# Nanobody substitutions against an ArnR1-like winged helix-turn-helix protein

The target was an ArnR1-like winged helix-turn-helix domain-containing protein from a Candidatus Bathyarchaeota archaeon.

Target sequence: MERPDLYVLARFLDTLYQNGKRMKKTNLQNRVGLNYPRFIEYLEWMVSHSFVQPETDEGGAELYSLSPTGH

Starting nanobody, numbered sequentially along the chain: EVQLVESGGGLVQPGGSLRLSCTASGMISRILFMGWYRQAPGNQRELAATILSDGETLYADSVKGRFTISRDKNTVYLQMNSLKPEDTAVYYCHLFAFTSRGGLRYYWGQGTQVTVSS

This is the structural model for those sequences.
């Protein structure tokens, strides 16, 4: 992904913010309403630019959280 | 409340330059991205340039090499060189940020007209 749509990026970040700043991957996808390839493109872009961080819970589920940006 | 104050628009001949500025006033705790969209008559609003919280810049292909975005605290600048008639548009400052009250919000300026005409 070379240039994200900033409205879509804002929707991702706002969705995380409104849901405790931390969500399971599947819940995040359902809430943002993107097909899986597009959803993954945005996730990877956001991780690489430190907007979100990947996590794994005790049960092995993938989660994403808002990064503490502004370092 | 957060307000965006834009300046620097105007009329310029092709090949000329303009510098836009936008200052975000109010209680902002963290800027995630800030920059400029533009809208020509009859067209949809499109990204021109944005600077991200990590300092990385995003440009529309149509302006790469001619426009430079920079940020100093809560002010963003757009240096517009080698202007073409196709750059004629209303330029809107945009901001995506956390406020000091904890909300994450998108803000828009009132727009400043840029006209490139011989």
């Amino acid at each position: 992904m070379e240039r994200p749509d900033l409205y879509v990026l804002a929707r991702f970040l706002d969705t995380l913010y409104q849901n405790g700043k931390r969500m399971k991957k599947t819940n995040l996808q359902n809430r943002v309403g993107l097909n899986y390839p597009r959803f993954i493109e945005y996730l990877e872009w956001m991780v690489s630019h430190s907007f979100v961080q990947p996590e794994t819970d005790e049960g092995g589920a993938e989660l994403y959280s808002l990064s503490p940006t502004g370092h | 409340e957060v307000q965006l104050v834009e300046s620097g628009g105007g009329l310029v001949q092709p090949g000329g330059s303009l510098r836009l500025s936008c200052t975000a006033s109010g209680m902002i705790s963290r800027i995630l991205f800030m920059g400029w969209y533009r809208q020509a008559p009859g067209n949809q609003r499109e990204l021109a340039a944005t600077i991200l919280s990590d300092g990385e810049t995003l440009y529309a292909d149509s302006v790469k090499g001619r426009f430079t975005i920079s940020r100093d605290k809560n002010t963003v600048y757009l240096q517009m060189n080698s202007l073409k008639p196709e750059d004629t548009a209303v330029y809107y400052c945009h901001l995506f940020a956390f406020t000091s009250r904890g909300g994450l919000r998108y803000y828009w300026g009132q727009g400043t007209q840029v006209t490139v005409s011989s």

All structures and effects described here were computed predictions, not measurements, and real binding may differ.

## L32V and F33L

In the binder's CDR1, L32 had grazed target L13, F51 and T69, while F33 rested on target L6 and L9. With L32V and F33L, the binder was predicted to bind far less avidly than the starting design, the initial incumbent. No reliable bound arrangement emerged. Shrinking both side chains may have left a hydrophobic patch underfilled.

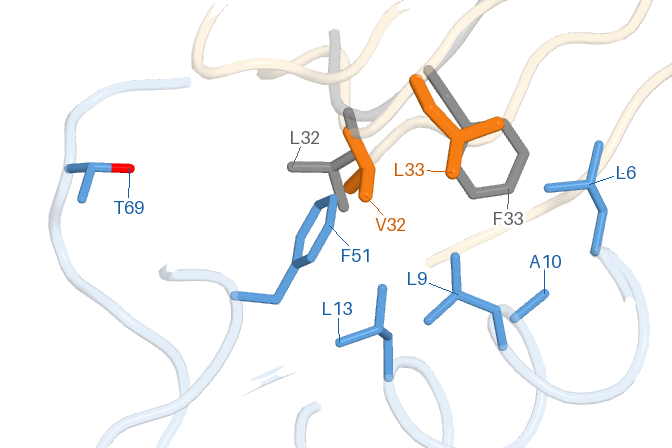
F33L and L32V near target L6, L9, L13 and F51, with old side chains gray, new ones orange and target residues blue. These views use one predicted model apiece and draw its polar contacts as dashes; the discussion ignores those that don't recur across predictions.

## F96H

F96, in CDR3, had lain against the target's helical residues A10 and L13. For binding, F96H was expected to make the nanobody far inferior to the incumbent. The variant could not be placed on the target with confidence. Histidine's smaller, polar ring probably suited this nonpolar surface poorly.

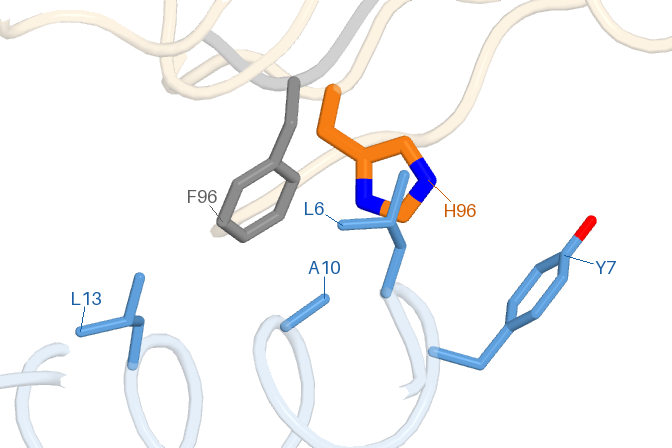
F96H with target L6, Y7, A10 and L13.

## R30S and F33Y

Binder R30, in CDR1, had touched target T69 and G70 and hydrogen-bonded to the T69 backbone; F33 covered target L6 and L9. Under R30S and F33Y, predicted affinity went down. S30 bonded to the backbone of target H71, while Y33 kept both leucine contacts and bonded to the L6 backbone. These new bonds may not have repaid the loss of arginine's reach or the cost of burying a hydroxyl.

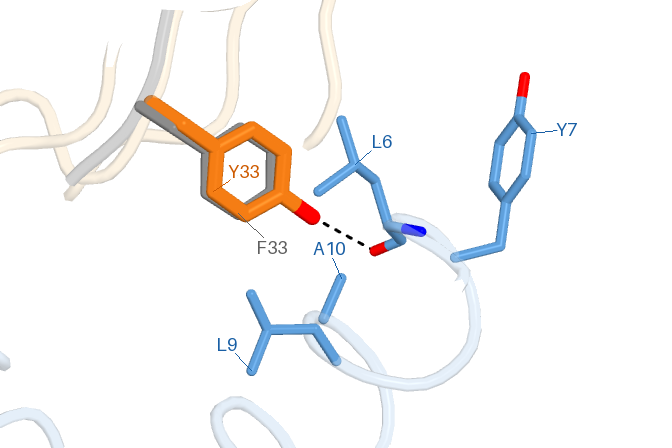
F33Y with target L6, Y7, L9 and A10.

## L52G and G103T

L52, in CDR2, had leaned on target W45, and G103, in CDR3, had brushed target Y17. The L52G and G103T variant's affinity was estimated to be far lower than the incumbent's. It had no dependable binding geometry. Removing the leucine's hydrophobic bulk or stiffening CDR3 at its glycine could each have been responsible.

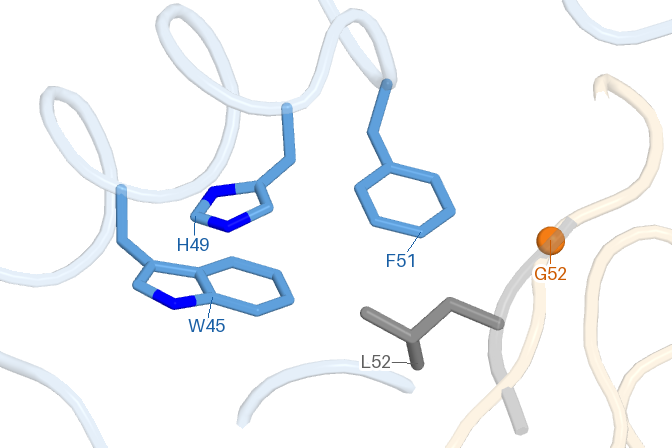
L52G with target W45, H49 and F51.

## R30S and D54E

Binder R30 had engaged target T69 and G70, while D54, in CDR2, only skimmed target H49. Put simply, R30S with D54E made the modelled binder stick less tightly. E54 reached target T69, but S30 merely grazed target H71. Both variants carrying R30S had fallen behind, suggesting that serine was too small for this loop, though it was never tested alone.

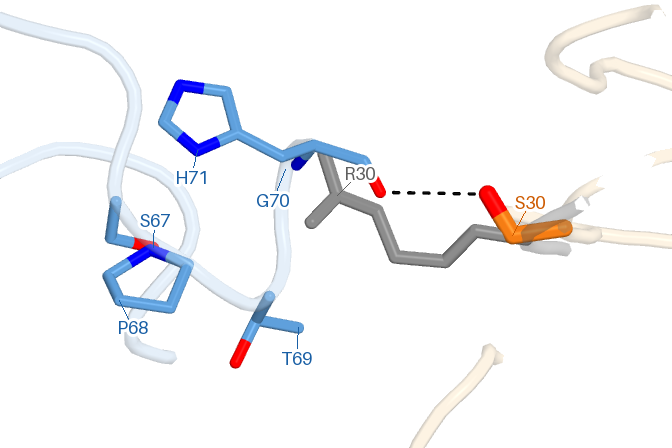
R30S beside the target loop from S67 to H71.

## E56D

E56, in CDR2, had formed a hydrogen bond with target H49. The binder with E56D was predicted to bind more avidly than the incumbent, and replaced it. D56 made the same bond, so the contacts alone did not explain the gain. The shorter acid may have given up less flexibility on meeting the histidine.

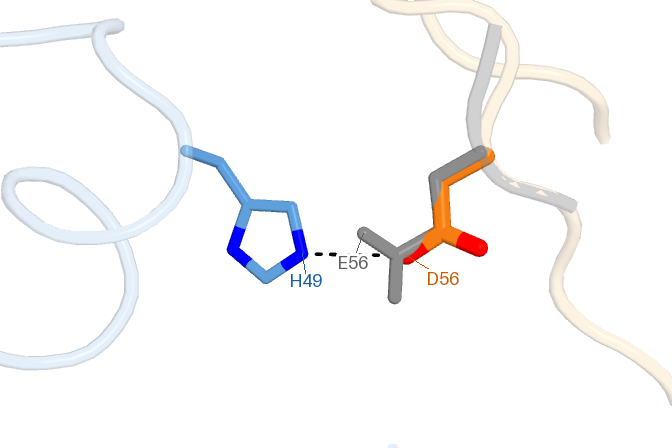
E56D with target H49.

## L32Y and D54T

In the new incumbent, L32 sat against target F51 and D54 lightly touched target H49. The pair L32Y and D54T presumably left the design far inferior in binding. Y32 added target L13, T54 stayed marginal, and binder R30 lost its bond to the target T69 backbone. The tyrosine hydroxyl may have been unwelcome among nonpolar residues, or the loss of the aspartate may have unsettled CDR2.

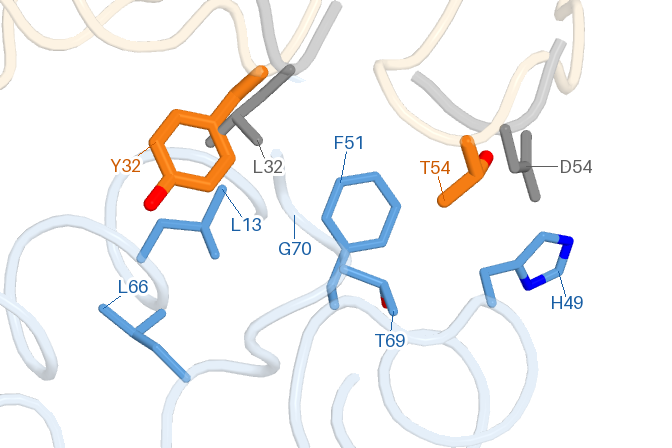
L32Y and D54T with target L13, H49, F51 and T69.

## D56L and Y59L

Binder D56 had supplied the hydrogen bond to target H49, and Y59, also in CDR2, had barely reached target R3. With D56L and Y59L, computed affinity dropped sharply. L56 lay against target W45 and H49 without that bond, and L59 remained peripheral. Despite some gains elsewhere, binder F96 and L104 lost target L13, and L104 also lost target Y17. Removing a polar anchor may have shifted the whole interface.

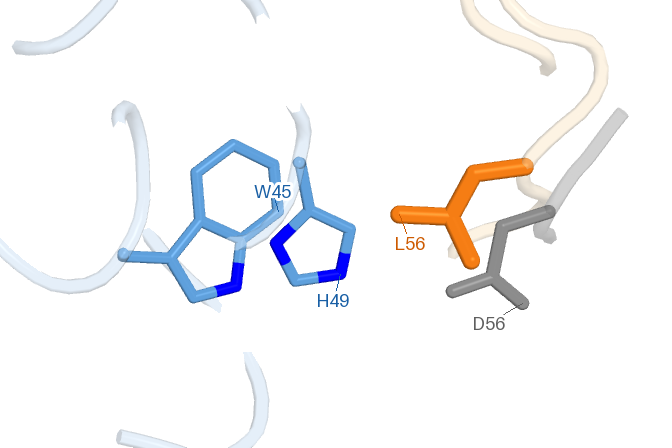
D56L with target W45 and H49.

## L58I and Y59N

L58, in CDR2, had contacted target R3 and P4, with binder Y59 at the fringe of R3. Affinity with L58I and Y59N was estimated to be close to the incumbent's, which was retained. Both new residues reproduced the old contacts, suggesting a tolerant edge. Elsewhere, binder F98 gained target T69, R30 lost its bond to that residue, and binder L47 lost target R3.

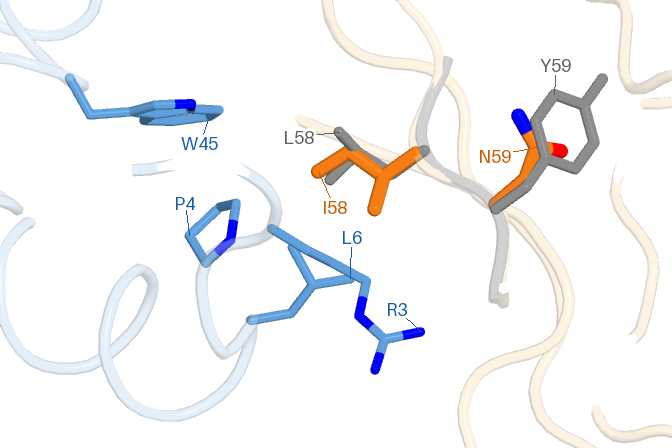
L58I and Y59N with target R3, P4, L6 and W45.

## S53R and F96V

S53, in CDR2, had just brushed target F51, whereas binder F96 covered target A10 and L13. In short, S53R with F96V was predicted to loosen binding greatly. R53 met F51 and hydrogen-bonded to the target S50 backbone, but V96 scarcely reached A10, and binder L104 also lost L13. Given the F96H result, losing the phenylalanine was the likelier cause.

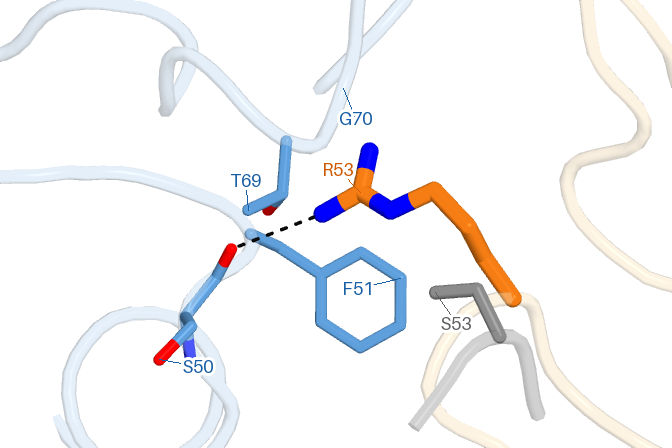
S53R with target S50, F51, T69 and G70.

## G103R

Binder G103 had made only glancing contact with target Y17. The G103R variant was expected to bind far less avidly than the incumbent. Its backbone formed a hydrogen bond to Y17, and binder R30 and Y37 gained target H71 and L6, respectively, so the contacts did not account for the drop. CDR3 may have needed a backbone shape that glycine adopts most easily.

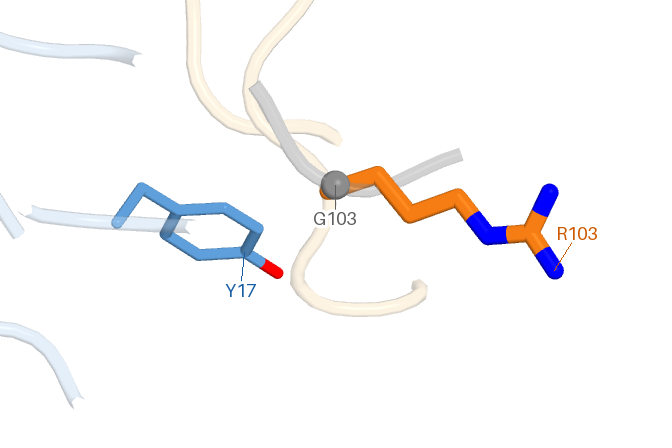
G103R with target Y17.

## L32F and Y106W

Binder L32 had rested on target F51, and Y106, in CDR3, on target Y7 and A10. Together, L32F and Y106W presumably made binding superior, and this variant became the incumbent. F32 extended to target L13 and W106 to target L6. Binder Y37 and H94 also reached L6, and R30 bonded to the target S50 backbone. The larger rings probably filled the hydrophobic face more completely, with F32 matching the earlier tyrosine's contacts without a hydroxyl.

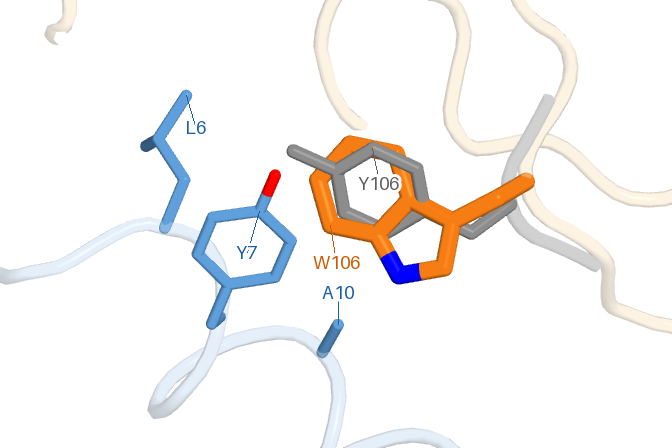
Y106W with target L6, Y7 and A10.

## S29T

S29, in CDR1, had lightly touched target T69. Under S29T, predicted affinity held about steady, and the incumbent stayed. T29 made no persistent contact with the target, which suggested that this position contributed little in this design.

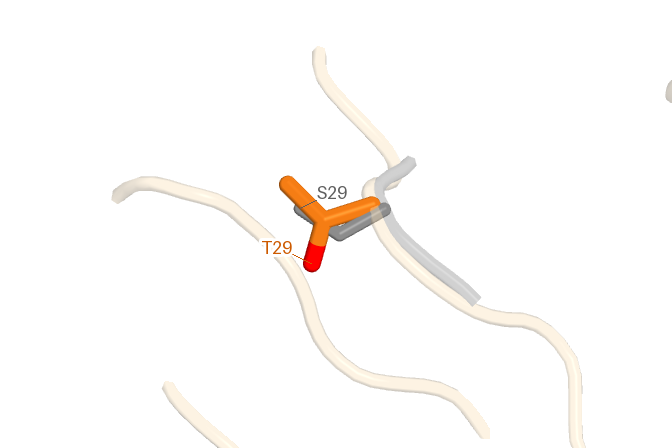
S29T, with no target residue near enough to be drawn.

## L52Y and H94M

Binder L52 now lay against target W45, H49 and F51, and H94, in CDR3, against target L6. The L52Y and H94M variant's affinity was estimated to be lower than the incumbent's. Y52 traded H49 for L6, while M94 hardly touched L6. Among other shifts, binder W108 lost target Y7. Either a hydroxyl in nonpolar surroundings or a poorer fit at position 94 could have explained the decline.

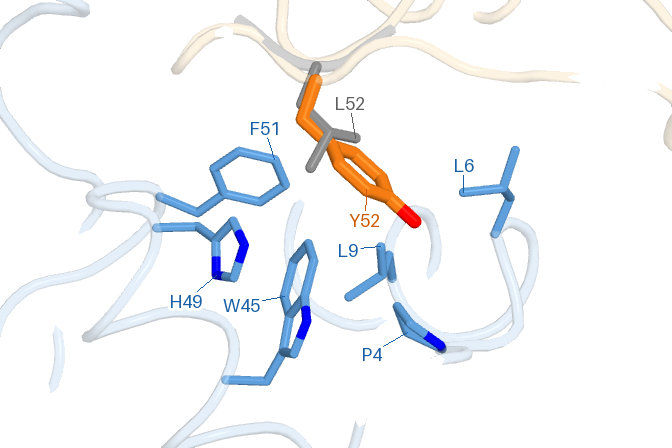
L52Y with target L6, W45, H49 and F51.

## F33Y and L104F

Binder F33 had contacted target L6, while L104, in CDR3, spanned target L13 and Y17. Simply put, F33Y with L104F left the modelled binder sticking far less tightly. No convincing complex was obtained. Phenylalanine may have crowded the space at position 104, although F33Y had also appeared in an earlier weakened variant.

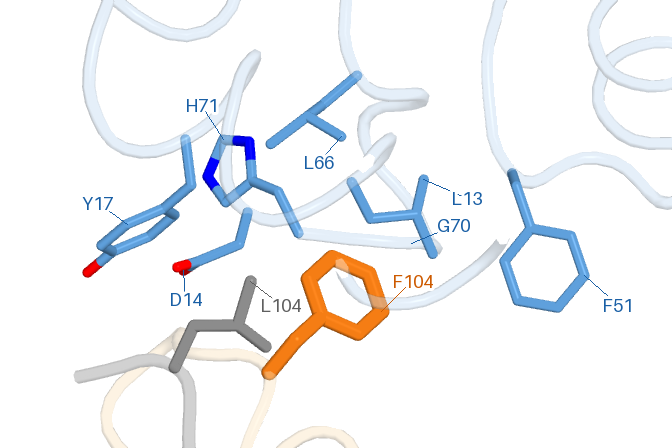
L104F with target L13, D14, Y17 and F51.

## L58I

Binder L58 had sat against target P4. With L58I alone, the nanobody was predicted to bind about as avidly as the incumbent, which was kept. I58 touched target R3 as well as P4. This part of the target apparently accepted either aliphatic shape.

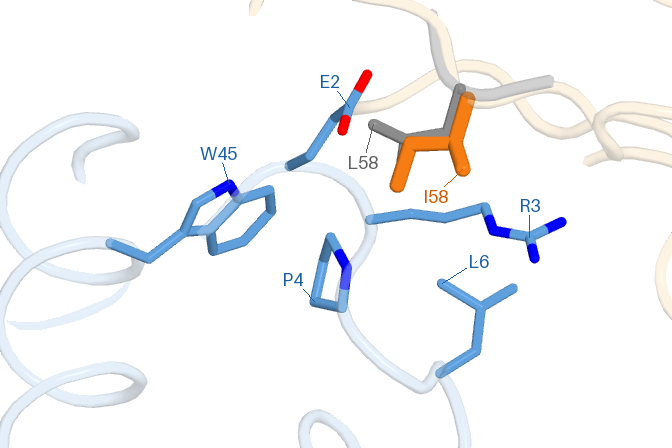
L58I with target R3, P4, L6 and W45.

## F32L and L52P

Binder F32 had bridged target L13 and F51, and L52 had met target W45, H49 and F51. F32L with L52P was expected to make binding far inferior to the incumbent's. The prediction settled on no trustworthy arrangement. Leucine at position 32 had supported a complex before, so suspicion fell mainly on proline, which could have distorted CDR2 and uncovered W45.

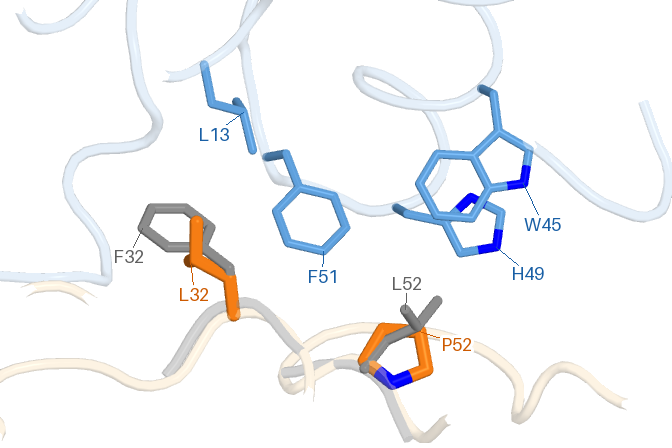
F32L and L52P with target L13, W45, H49 and F51.

## L58I and W106Y

Binder L58 had touched target P4, and W106 had covered target L6, Y7 and A10. Under L58I and W106Y, computed affinity fell. I58 again added target R3. Y106 no longer reached L6, nor did binder Y37 and H94, although L47 did. Because L58I alone had been neutral, the loss pointed to tryptophan's broader ring as valuable at position 106.

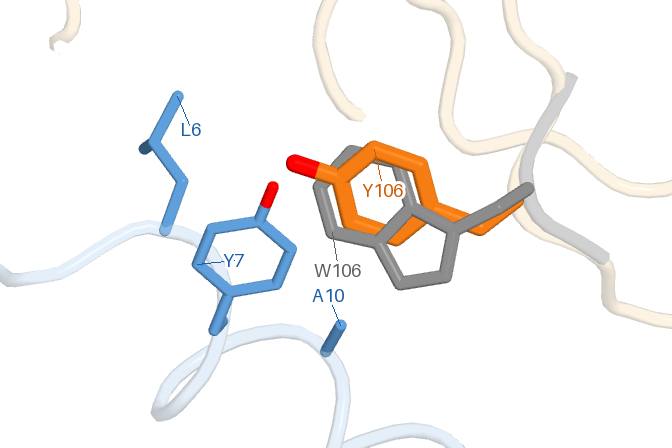
W106Y with target L6, Y7 and A10.

## R30Y and L52F

Binder R30 had touched target T69 and hydrogen-bonded to the backbones of target S50 and S67; L52 contacted target W45, H49 and F51. Affinity with R30Y and L52F was estimated to be higher than the incumbent's, and both were kept. Y30 rested on target P68, and F52 on target L6 and W45. Binder F32 also reached P68 and S29 bonded to the target G70 backbone, while H94 and W108 lost target L6 and Y7, respectively. Aromatic packing may have outweighed the arginine's bonds, but neither substitution was isolated.

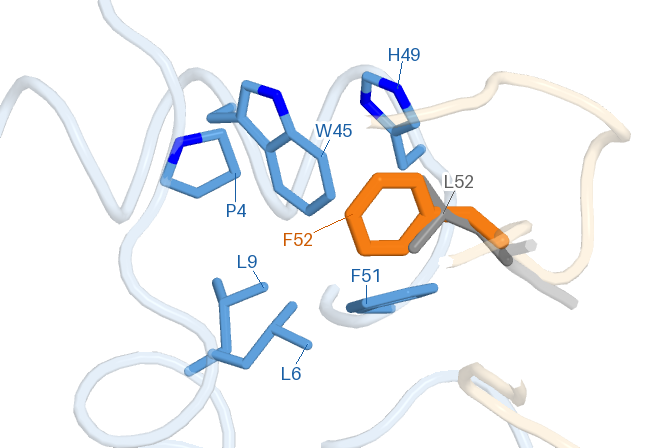
L52F with target L6, W45, H49 and F51.

## The final design

The best design overall carried R30Y, L32F, L52F, E56D and Y106W. It was predicted to bind far better than the starting nanobody, through a confidently modelled interface.

Final sequence: EVQLVESGGGLVQPGGSLRLSCTASGMISYIFFMGWYRQAPGNQRELAATIFSDGDTLYADSVKGRFTISRDKNTVYLQMNSLKPEDTAVYYCHLFAFTSRGGLRWYWGQGTQVTVSS

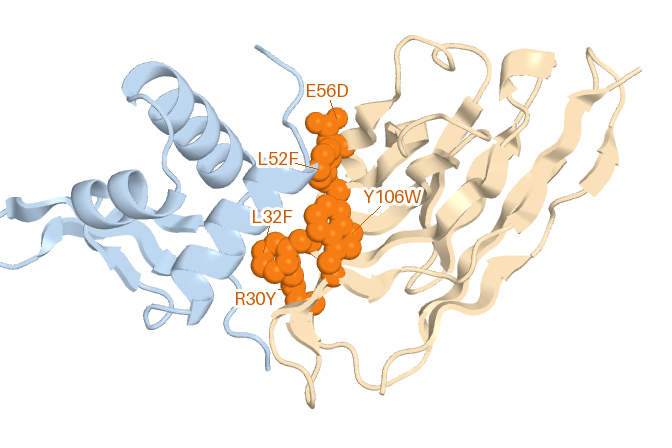
The whole final complex, with the target pale blue, the binder pale orange and side chains that differ from the start as orange spheres.

## What the predictions favored

The predictions favored broad hydrophobic cover of the target's helical face at L6, Y7, A10, L13 and Y17. Binder F96 and W106 had the clearest support, working alongside F33, Y37, F98 and L104. Binder F52 covered target L6 and W45, F32 bridged target L13, F51 and P68, and Y30 joined it on P68.

At the margin, the preferred partner for target H49 was a short acid, binder D56. Near target R3 and P4, binder position 58 accepted leucine or isoleucine, and the final model showed binder D61 in a salt bridge with R3, though with the like-charged K64 nearby.

The substitutions most clearly to avoid were histidine at binder position 96 and arginine in place of G103. On the weaker evidence of paired substitutions, the predictions also disfavored small residues at 30 and 96, glycine or proline at 52, tyrosine at 32, 33 or 52, leucine at 56 and phenylalanine at 104. New hydrogen bonds repeatedly failed to raise predicted affinity, which seemed to depend more on well-fitted nonpolar rings.